# Nanobody design review: a bAvd family protein

The target is the diversity-generating retroelement protein bAvd family protein from a Chitinophagaceae bacterium.

Target sequence: MRNFRNLEVWTESIELAKTVYQVTKHLPGEEKYGLVAQMRRVAISIPANIAEGSSRRTSVDFARFLEIALGSSFELETYLELVSSFDKSESNDFSLLMDQLHLIQKRVNALRESILKPK

Starting nanobody, numbered sequentially along the chain: EVQLVESGGGLVQPGGSLRLSCVGSGRGARFLYMGWYRQAPGQEPEFLARITSFGFTNYADSVKGRFTISRDLAKSTVYLQMDYLKPEDTAVYYCNALVRATLEDAWGQGTQVTVSS

This is the structural model for those sequences.
Amino acid sequence: MRNFRNLEVWTESIELAKTVYQVTKHLPGEEKYGLVAQMRRVAISIPANIAEGSSRRTSVDFARFLEIALGSSFELETYLELVSSFDKSESNDFSLLMDQLHLIQKRVNALRESILKPK
Amino acid sequence: EVQLVESGGGLVQPGGSLRLSCVGSGRGARFLYMGWYRQAPGQEPEFLARITSFGFTNYADSVKGRFTISRDLAKSTVYLQMDYLKPEDTAVYYCNALVRATLEDAWGQGTQVTVSS
């Protein structure tokens, strides 16, 4: 039986979402309206889909939700590329967030591959 | 090559306190997070606490409210303050960090903590 709270990648994706909220607090007001909201939405979607997938009965269903989480992570990466091109004053924070995001992508994909392996 | 070195372990009475330190050193000693695990004889390693480079913390339920993780960014150092220690906390305590450049875990050699009358 899977408990999503025991999945390190879920915990790490919660930490990623908190980082996105922290980093986006400091963006200029004219950027907050569209891009900040989108970044926060997809950041939350990553751990939410990991948790939902862990409740599914089959590994194939779990893998489908992990694929959705990966998609949200690629969407977040796209938004981060845009915001970092607009606001150079936070470049170290954006670089750290990008590396954290790549860790999440690596670990979600590794989990997906692991659960799909034949026994 | 990245090195993690723990210190601050020792013998303490039940109800007492200890503060563990872990210093990261070497070329590329920048981390996405640092944290602590422990392992008692004959048991699997247990996650205790993690702190990210942005200061966000996560704790295992078994130590919530008793253990506090903190860091000194300037020194690449993480601390574990352990209060209200119990005999069940007796273990080897390991520092762990996720190396930023490689996205790989690094581990210290461990420090013994013994809680006994």
């Amino acid at each position: 039986m899977r408990n999503f709270r025991n999945l390190e990648v879920w915990t790490e994706s919660i930490e990623l979402a908190k980082t996105v909220y922290q980093v986006t607090k400091h963006l200029p007001g004219e950027e907050k309206y569209g891009l900040v909201a989108q970044m926060r939405r997809v950041a939350i979607s990553i751990p939410a889909n990991i948790a939902e997938g862990s409740s599914r009965r089959t590994s194939v269903d779990f893998a489908r939700f992990l694929e959705i989480a990966l998609g949200s992570s690629f969407e977040l990466e796209t938004y981060l590329e845009l915001v970092s091109s607009f606001d150079k004053s936070e470049s170290n924070d954006f670089s750290l967030l990008m590396d954290q995001l790549h860790l999440i992508q690596k670990r979600v994909n590794a989990l997906r591959e692991s659960i799909l392996k034949p026994k | 090559e990245v090195q993690l070195v723990e210190s601050g372990g020792g013998l303490v009475q039940p109800g007492g306190s200890l503060r563990l330190s872990c210093v990261g050193s070497g070329r590329g000693a920048r981390f996405l997070y640092m944290g602590w695990y422990r392992q008692a004889p004959g048991q699997e390693p247990e996650f205790l606490a993690r702190i990210t480079s942005f200061g966000f913390t996560n704790y295992a339920d078994s130590v919530k409210g008793r253990f506090t993780i903190s860091r000194d960014l300037a020194k690449s150092t993480v601390y574990l303050q352990m209060d209200y220690l119990k005999p069940e906390d007796t273990a080897v305590y390991y520092c762990n960090a996720l190396v930023r450049a490689t996205l790989e875990d690094a581990w210290g050699q461990g420090t013994q903590v013994t809680v006994s009358s």

All structures and binding effects described here are computed predictions; none has been measured.

## CDR1 and CDR2 against the target's helices

Trial 1 swaps L to R at position 32 of the nanobody, where the CDR1 leucine rests against target D99 and L103. In silico, the variant badly underperforms the incumbent (the best design so far, here the starting sequence). No reliable bound arrangement emerges. Although arginine could in principle pair with the aspartate, its long, charged side chain may fit poorly beside the target's leucine.

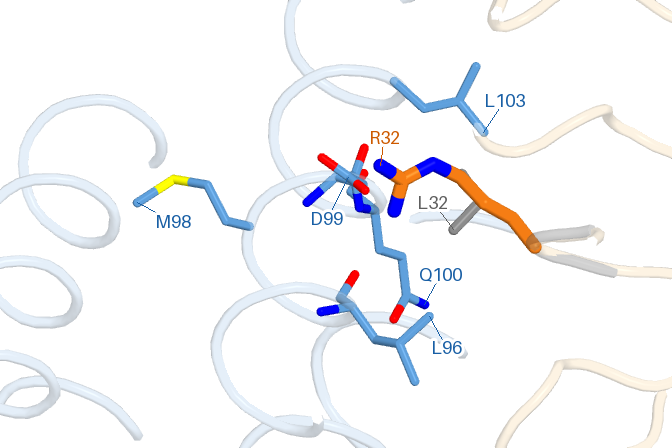
L to R at position 32, overlaid on the incumbent's pose, with the old side chain gray, the new one orange and target residues including D99 and L103 blue. Dashes in these pictures mark polar contacts in a single prediction; the text counts only contacts that most of the models share.

Trial 2 makes three CDR2 swaps: R to S at position 50, F to R at position 54 and F to W at position 56. Binder R50 forms a salt bridge with target E8, F54 sits among target T19, V23, D93 and L96, and F56 leans on target K18. The set is predicted to weaken binding sharply, and the nanobody cannot be placed with confidence. Losing a charge pair or pushing arginine into a partly nonpolar patch could be responsible, but no swap is isolated.

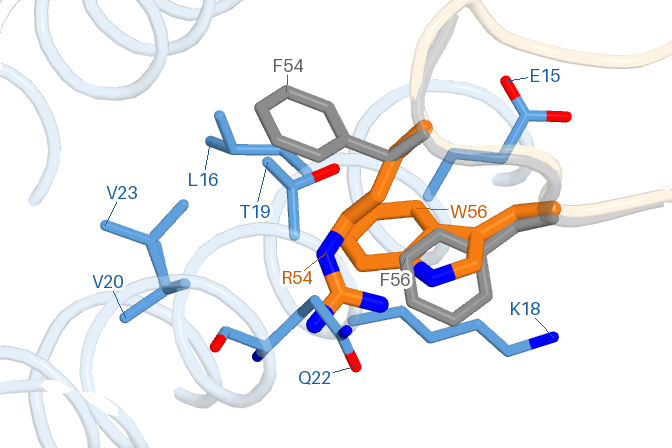
F to R at position 54 and F to W at position 56, overlaid on the incumbent's pose near target K18, T19 and V23.

## CDR3 beside target D99 and K106

Trial 3 changes R to H at position 100. This CDR3 arginine hydrogen-bonds to target S95, lies along L96 and D99, and forms a salt bridge with that aspartate. The variant underperforms by a wide margin in silico and yields no dependable complex. Histidine is shorter and mostly uncharged, so it probably cannot reproduce those interactions.

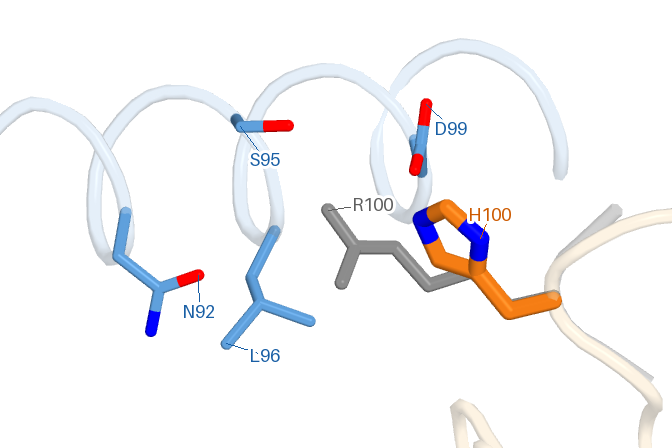
R to H at position 100, superimposed on the incumbent beside target S95, L96 and D99.

In trial 4 the swap is E to Y at position 104, where the glutamate only grazes target K106. Predicted binding weakens greatly, with no trustworthy placement to inspect. So faint a contact does not explain the result, though longer-range attraction between glutamate and lysine may contribute.

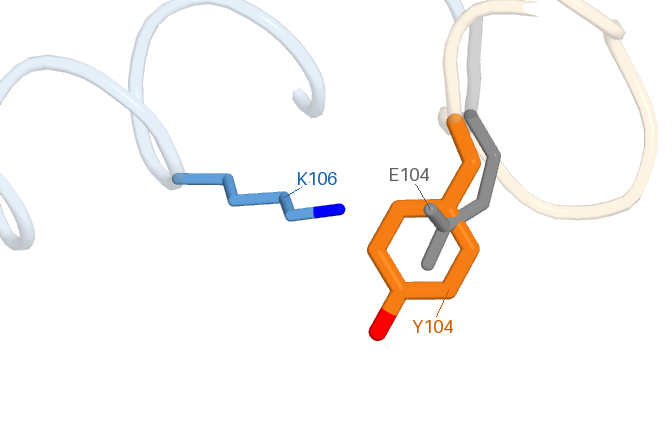
E to Y at position 104, next to target K106.

Trial 5 swaps R to Y at position 100, replacing the arginine that engages target S95, L96 and D99. This is predicted to weaken binding severely and leaves the bound geometry uncertain. Tyrosine offers bulk and a hydrogen-bonding group but no positive charge, which suggests that arginine's charge or flexible reach matters here.

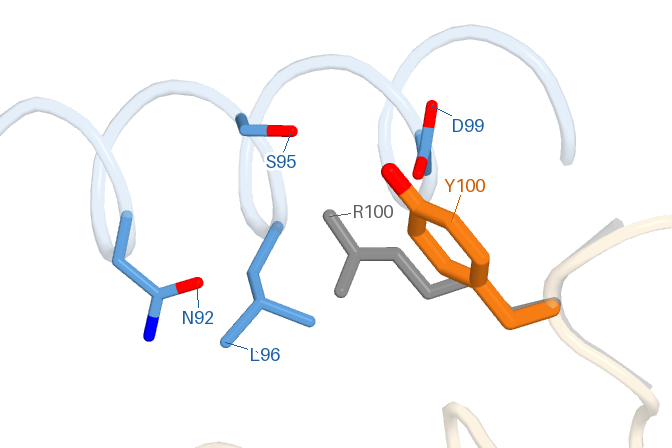
R to Y at position 100, set on the incumbent's pose with target S95, L96 and D99.

## The loops around target L96 and D99

Trial 6 combines R to K at position 50, F to H at position 54 and R to L at position 100. The two arginines pair with target E8 and D99, respectively, and the phenylalanine covers the patch around target V23 and L96. The combination heavily underperforms in silico, and its contacts cannot be assigned. Lysine preserves one charge, but leucine removes the other and histidine makes the ring more polar; any of the three might contribute.

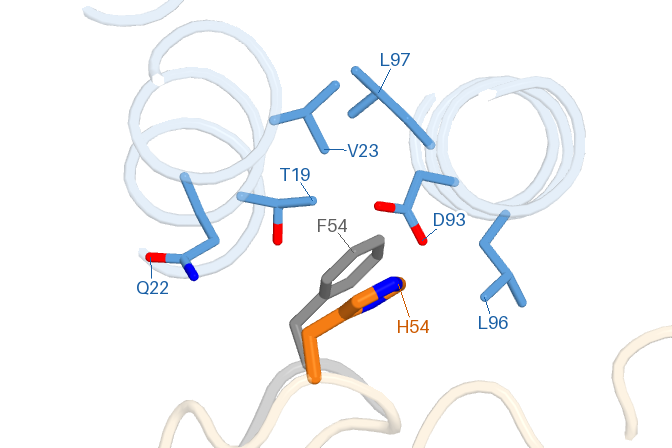
F to H at position 54, overlaid on the incumbent's pose among target T19, V23, D93 and L96.

Trial 7 changes L to V at position 32, the site touching target D99 and L103. Modelled binding is much weaker, and no convincing complex forms. Valine is still nonpolar, but it is shorter and branches nearer the backbone. Taken with the arginine result, this suggests that the site depends on leucine's particular shape.

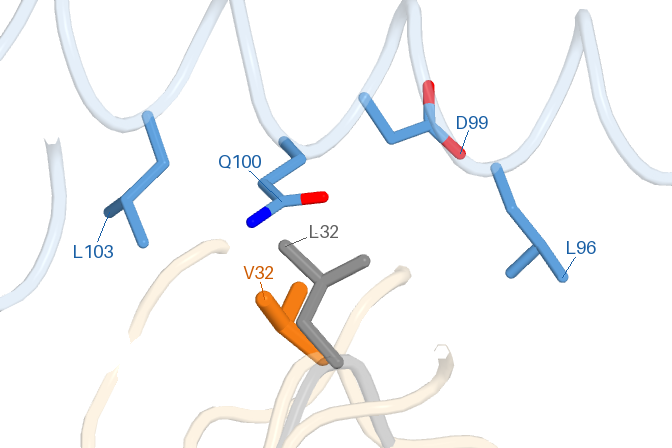
L to V at position 32, superimposed on the incumbent near target D99, Q100 and L103.

## The acidic face around target T11

Trial 8 brings together R to S at position 30, N to R at position 58 and V to I at position 99. Binder N58 touches target T11, while the other two residues have no lasting contact with the target. The variant outperforms the incumbent in silico, and all three swaps carry forward.

Binder R58 keeps the contact with target T11 and adds salt bridges to E8 and E15, while binder R50 gains one to target E12. The nanobody's S30 and I99 still make no consistent contact. Extra positive charge facing these glutamates is one possible explanation, but the other swaps could act through loop shape, so none can take the credit alone.

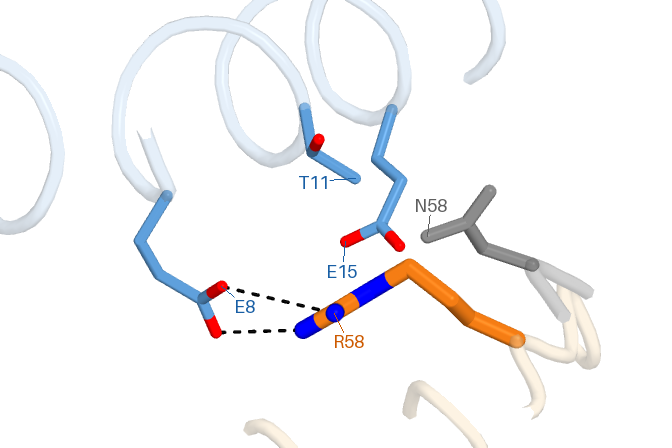
N to R at position 58, with target E8, T11 and E15.

## CDR3 along target L103 and R107

Trial 9 swaps F to L at position 54, L to A at position 98 and R to S at position 100. The outgoing residues meet, respectively, the patch around target V23, target L103, and target S95, L96 and D99. Together the swaps are predicted to weaken binding greatly relative to the new incumbent. There is no reliable structure to read, but shrinking three contacting side chains at once plausibly removes too much of the interface.

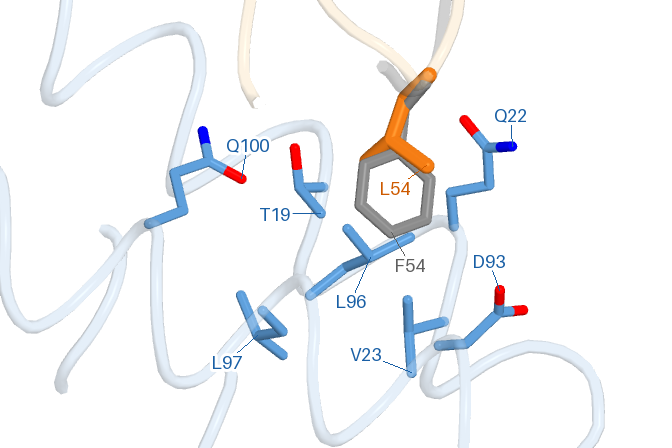
F to L at position 54, set on the incumbent's pose among target T19, V23, D93 and L96.

Trial 10 changes D to E at position 105, where the aspartate forms a salt bridge with target R107. In silico the variant underperforms severely, and its position on the target is unresolved. Since the charge is unchanged, the likely issue is geometry: an extra methylene may misplace the carboxylate or disturb the loop.

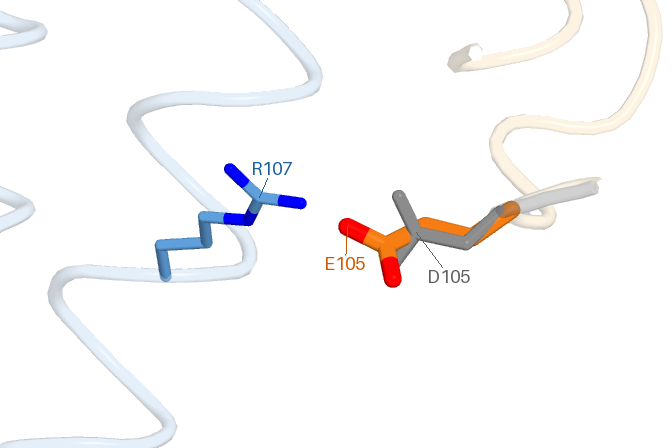
D to E at position 105, overlaid on the incumbent's pose beside target R107.

Trial 11 swaps L to V at position 98, whose leucine lies against target L103. The swap is predicted to strengthen binding, and this variant becomes the incumbent.

Valine keeps that contact, and the changes appear around it. Binder Y33 gives up its hydrogen bond to target R107 and settles against E12, Q100 and L103. Salt bridges from binder R50 to target E12 and from binder R58 to target E8 also disappear. The smaller side chain may let its neighbours fit more closely, enough to outweigh the lost polar contacts.

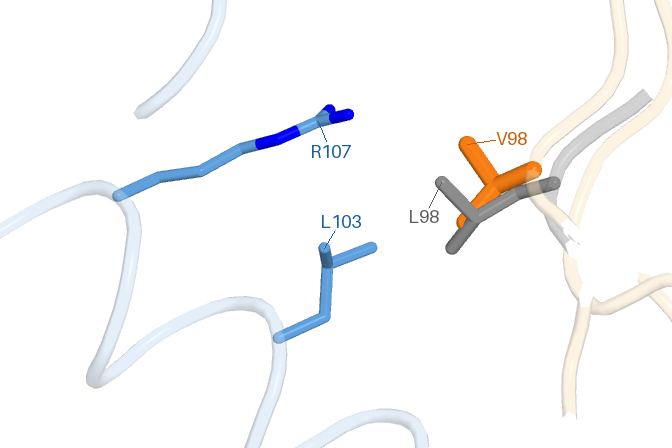
L to V at position 98, with target L103 and R107.

## CDR2 opposite target T11 and E15

Trial 12 makes the swaps S to R at position 30, R to F at position 58 and V to L at position 98. In the incumbent, S30 has no persistent partner, R58 rests on target T11 and V98 meets target L103. The variant underperforms markedly in silico.

Binder F58 touches target T11 and E15, L98 still meets target L103, and R30 makes no lasting contact. Binder Y33 trades its packing against target E12, Q100 and L103 for a hydrogen bond to E12. This reverses the packing gained in trial 11, making the restored leucine a likely contributor.

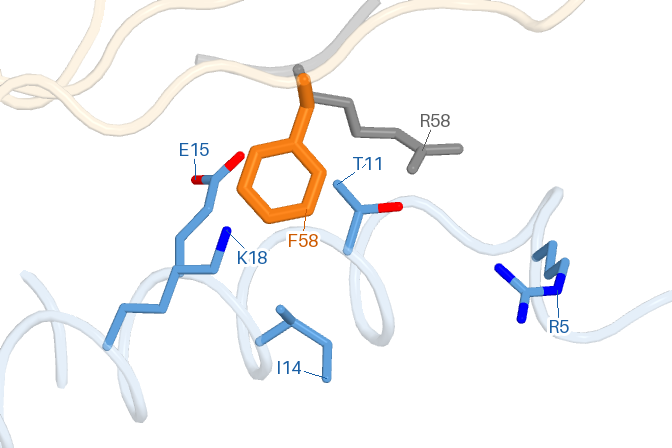
R to F at position 58, with target R5, T11, I14, E15 and K18.

Trial 13 tests R to F at position 58 alone, again replacing the arginine on target T11. Predicted binding is essentially unchanged, and the incumbent keeps R58. Phenylalanine makes the same contact, so positive charge seems dispensable here in this background. The loss in trial 12 therefore probably involves the swaps at binder positions 30 and 98, and the charge explanation for trial 8 looks less certain.

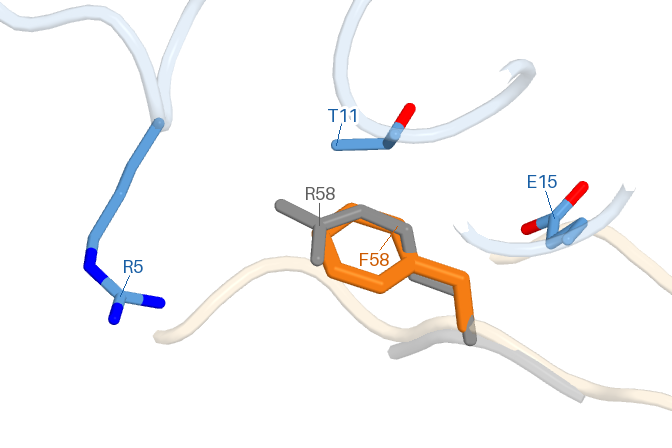
R to F at position 58, with target R5, T11 and E15.

## Contacts around target L96 and Q100

Trial 14 changes R to L at position 100, replacing the side chain that contacts target S95 and L96 and pairs with D99. The swap is predicted to weaken binding drastically, and no credible bound arrangement results. Leucine could supply nonpolar contact but neither polar interaction. As with histidine and tyrosine, the missing long, charged side chain is the likely cause.

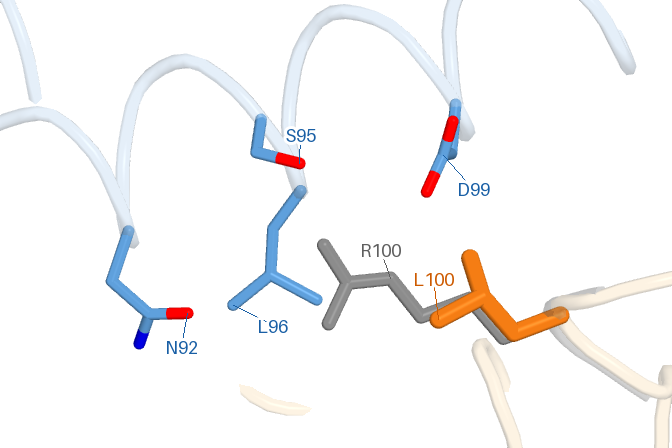
R to L at position 100, superimposed on the incumbent beside target S95, L96 and D99.

Trial 15 combines Y to R at position 33, S to E at position 53 and D to W at position 105. Binder Y33 lies against target E12, Q100 and L103, S53 touches target L96, and D105 pairs with target R107. The variant greatly underperforms in silico, with no dependable placement. Removing the aspartate is suspect given trial 10, and a new charge beside target L96 may also cost, but the effects cannot be separated.

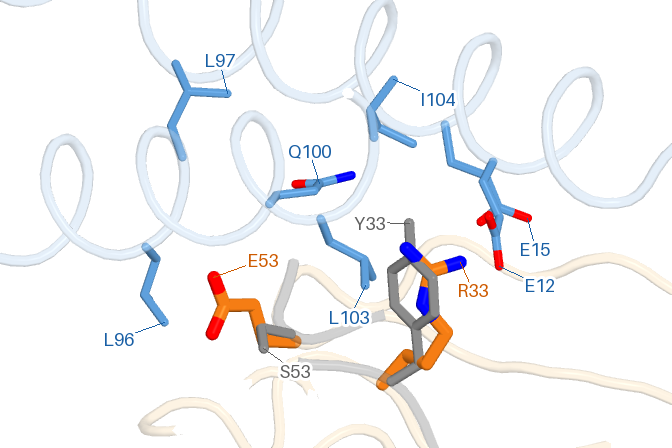
Y to R at position 33 and S to E at position 53, overlaid on the incumbent's pose near target E12, L96, Q100 and L103.

Trial 16 swaps F to T at position 54, where the ring spans target T19, Q22, V23, D93 and L96. The swap is predicted to weaken binding, and the incumbent stands. Threonine only brushes target T19. Elsewhere, binder Y33 loses contact with target Q100, binder T52 with target E15, and binder R50 loses a hydrogen bond to target T11. The large ring probably both fills this patch and steadies the surrounding contacts.

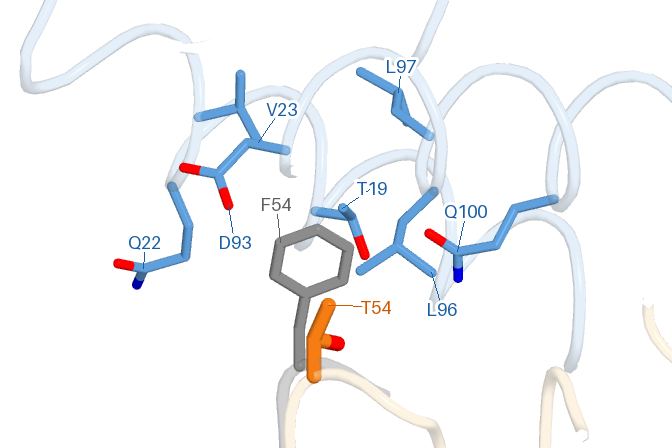
F to T at position 54, with target T19, Q22, V23, D93 and L96.

Trial 17 changes Y to N at position 33, where the tyrosine presses against target E12, Q100 and L103. The variant outperforms the incumbent in silico and replaces it. Asparagine hydrogen-bonds to target Q100, and binder L32 now touches that glutamine too. A compact amide may suit this polar partner better than a bulky ring does, while leaving room for the adjacent leucine.

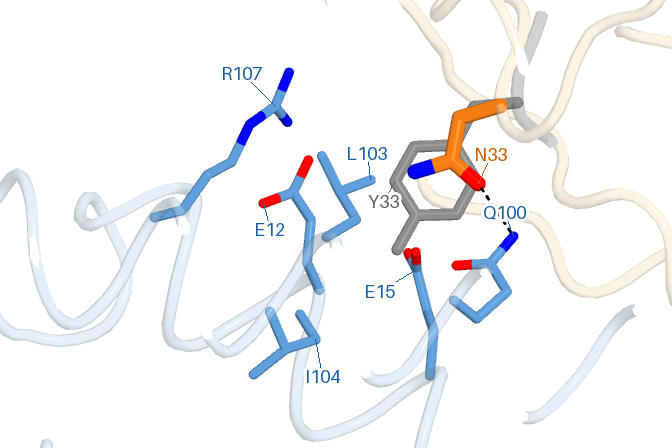
Y to N at position 33, with target E12, Q100, L103 and R107.

## The whole interface

The best design overall comes from trial 17 and far outperforms the starting nanobody in silico, with a confidently modelled interface. It carries R to S at position 30, Y to N at position 33, N to R at position 58, L to V at position 98 and V to I at position 99.

Final sequence: EVQLVESGGGLVQPGGSLRLSCVGSGRGASFLNMGWYRQAPGQEPEFLARITSFGFTRYADSVKGRFTISRDLAKSTVYLQMDYLKPEDTAVYYCNAVIRATLEDAWGQGTQVTVSS

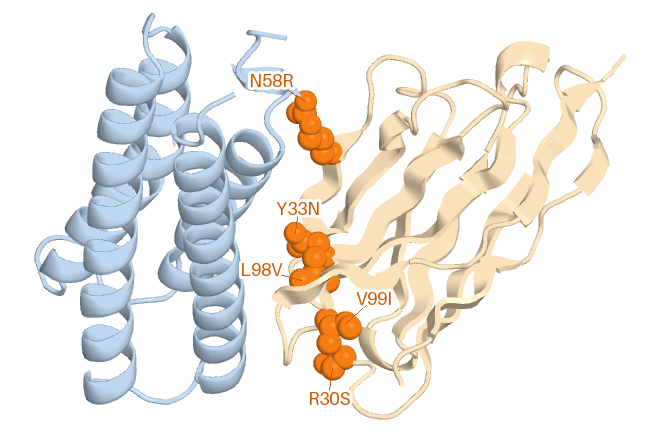
The whole final complex, with the target pale blue, the binder pale orange and the side chains that differ from the start as orange spheres.

The predictions favor a CDR3 whose charges complement the target's: binder R100 against target D99, D105 against target R107, and E104 against target K106, a pair that forms a salt bridge in the final model. They also favor leucine at binder position 32 and a large nonpolar ring at position 54, covering target T19, V23 and L96.

Near target Q100 and L103, smaller side chains are preferred at two binder sites: nonpolar valine at 98 and hydrogen-bonding asparagine at 33. Binder position 58 accepts arginine or phenylalanine. Binder R50, which ends up paired with target E15, and the framework's Y37, hydrogen-bonded to target E8, cover the acidic face, although neither is tested alone.

The predictions argue against histidine, tyrosine or leucine at binder position 100, arginine or valine at 32, threonine at 54 and tyrosine at 104. Even glutamate at 105 is strongly disfavored, so a side chain there appears to need the matching length as well as the matching charge.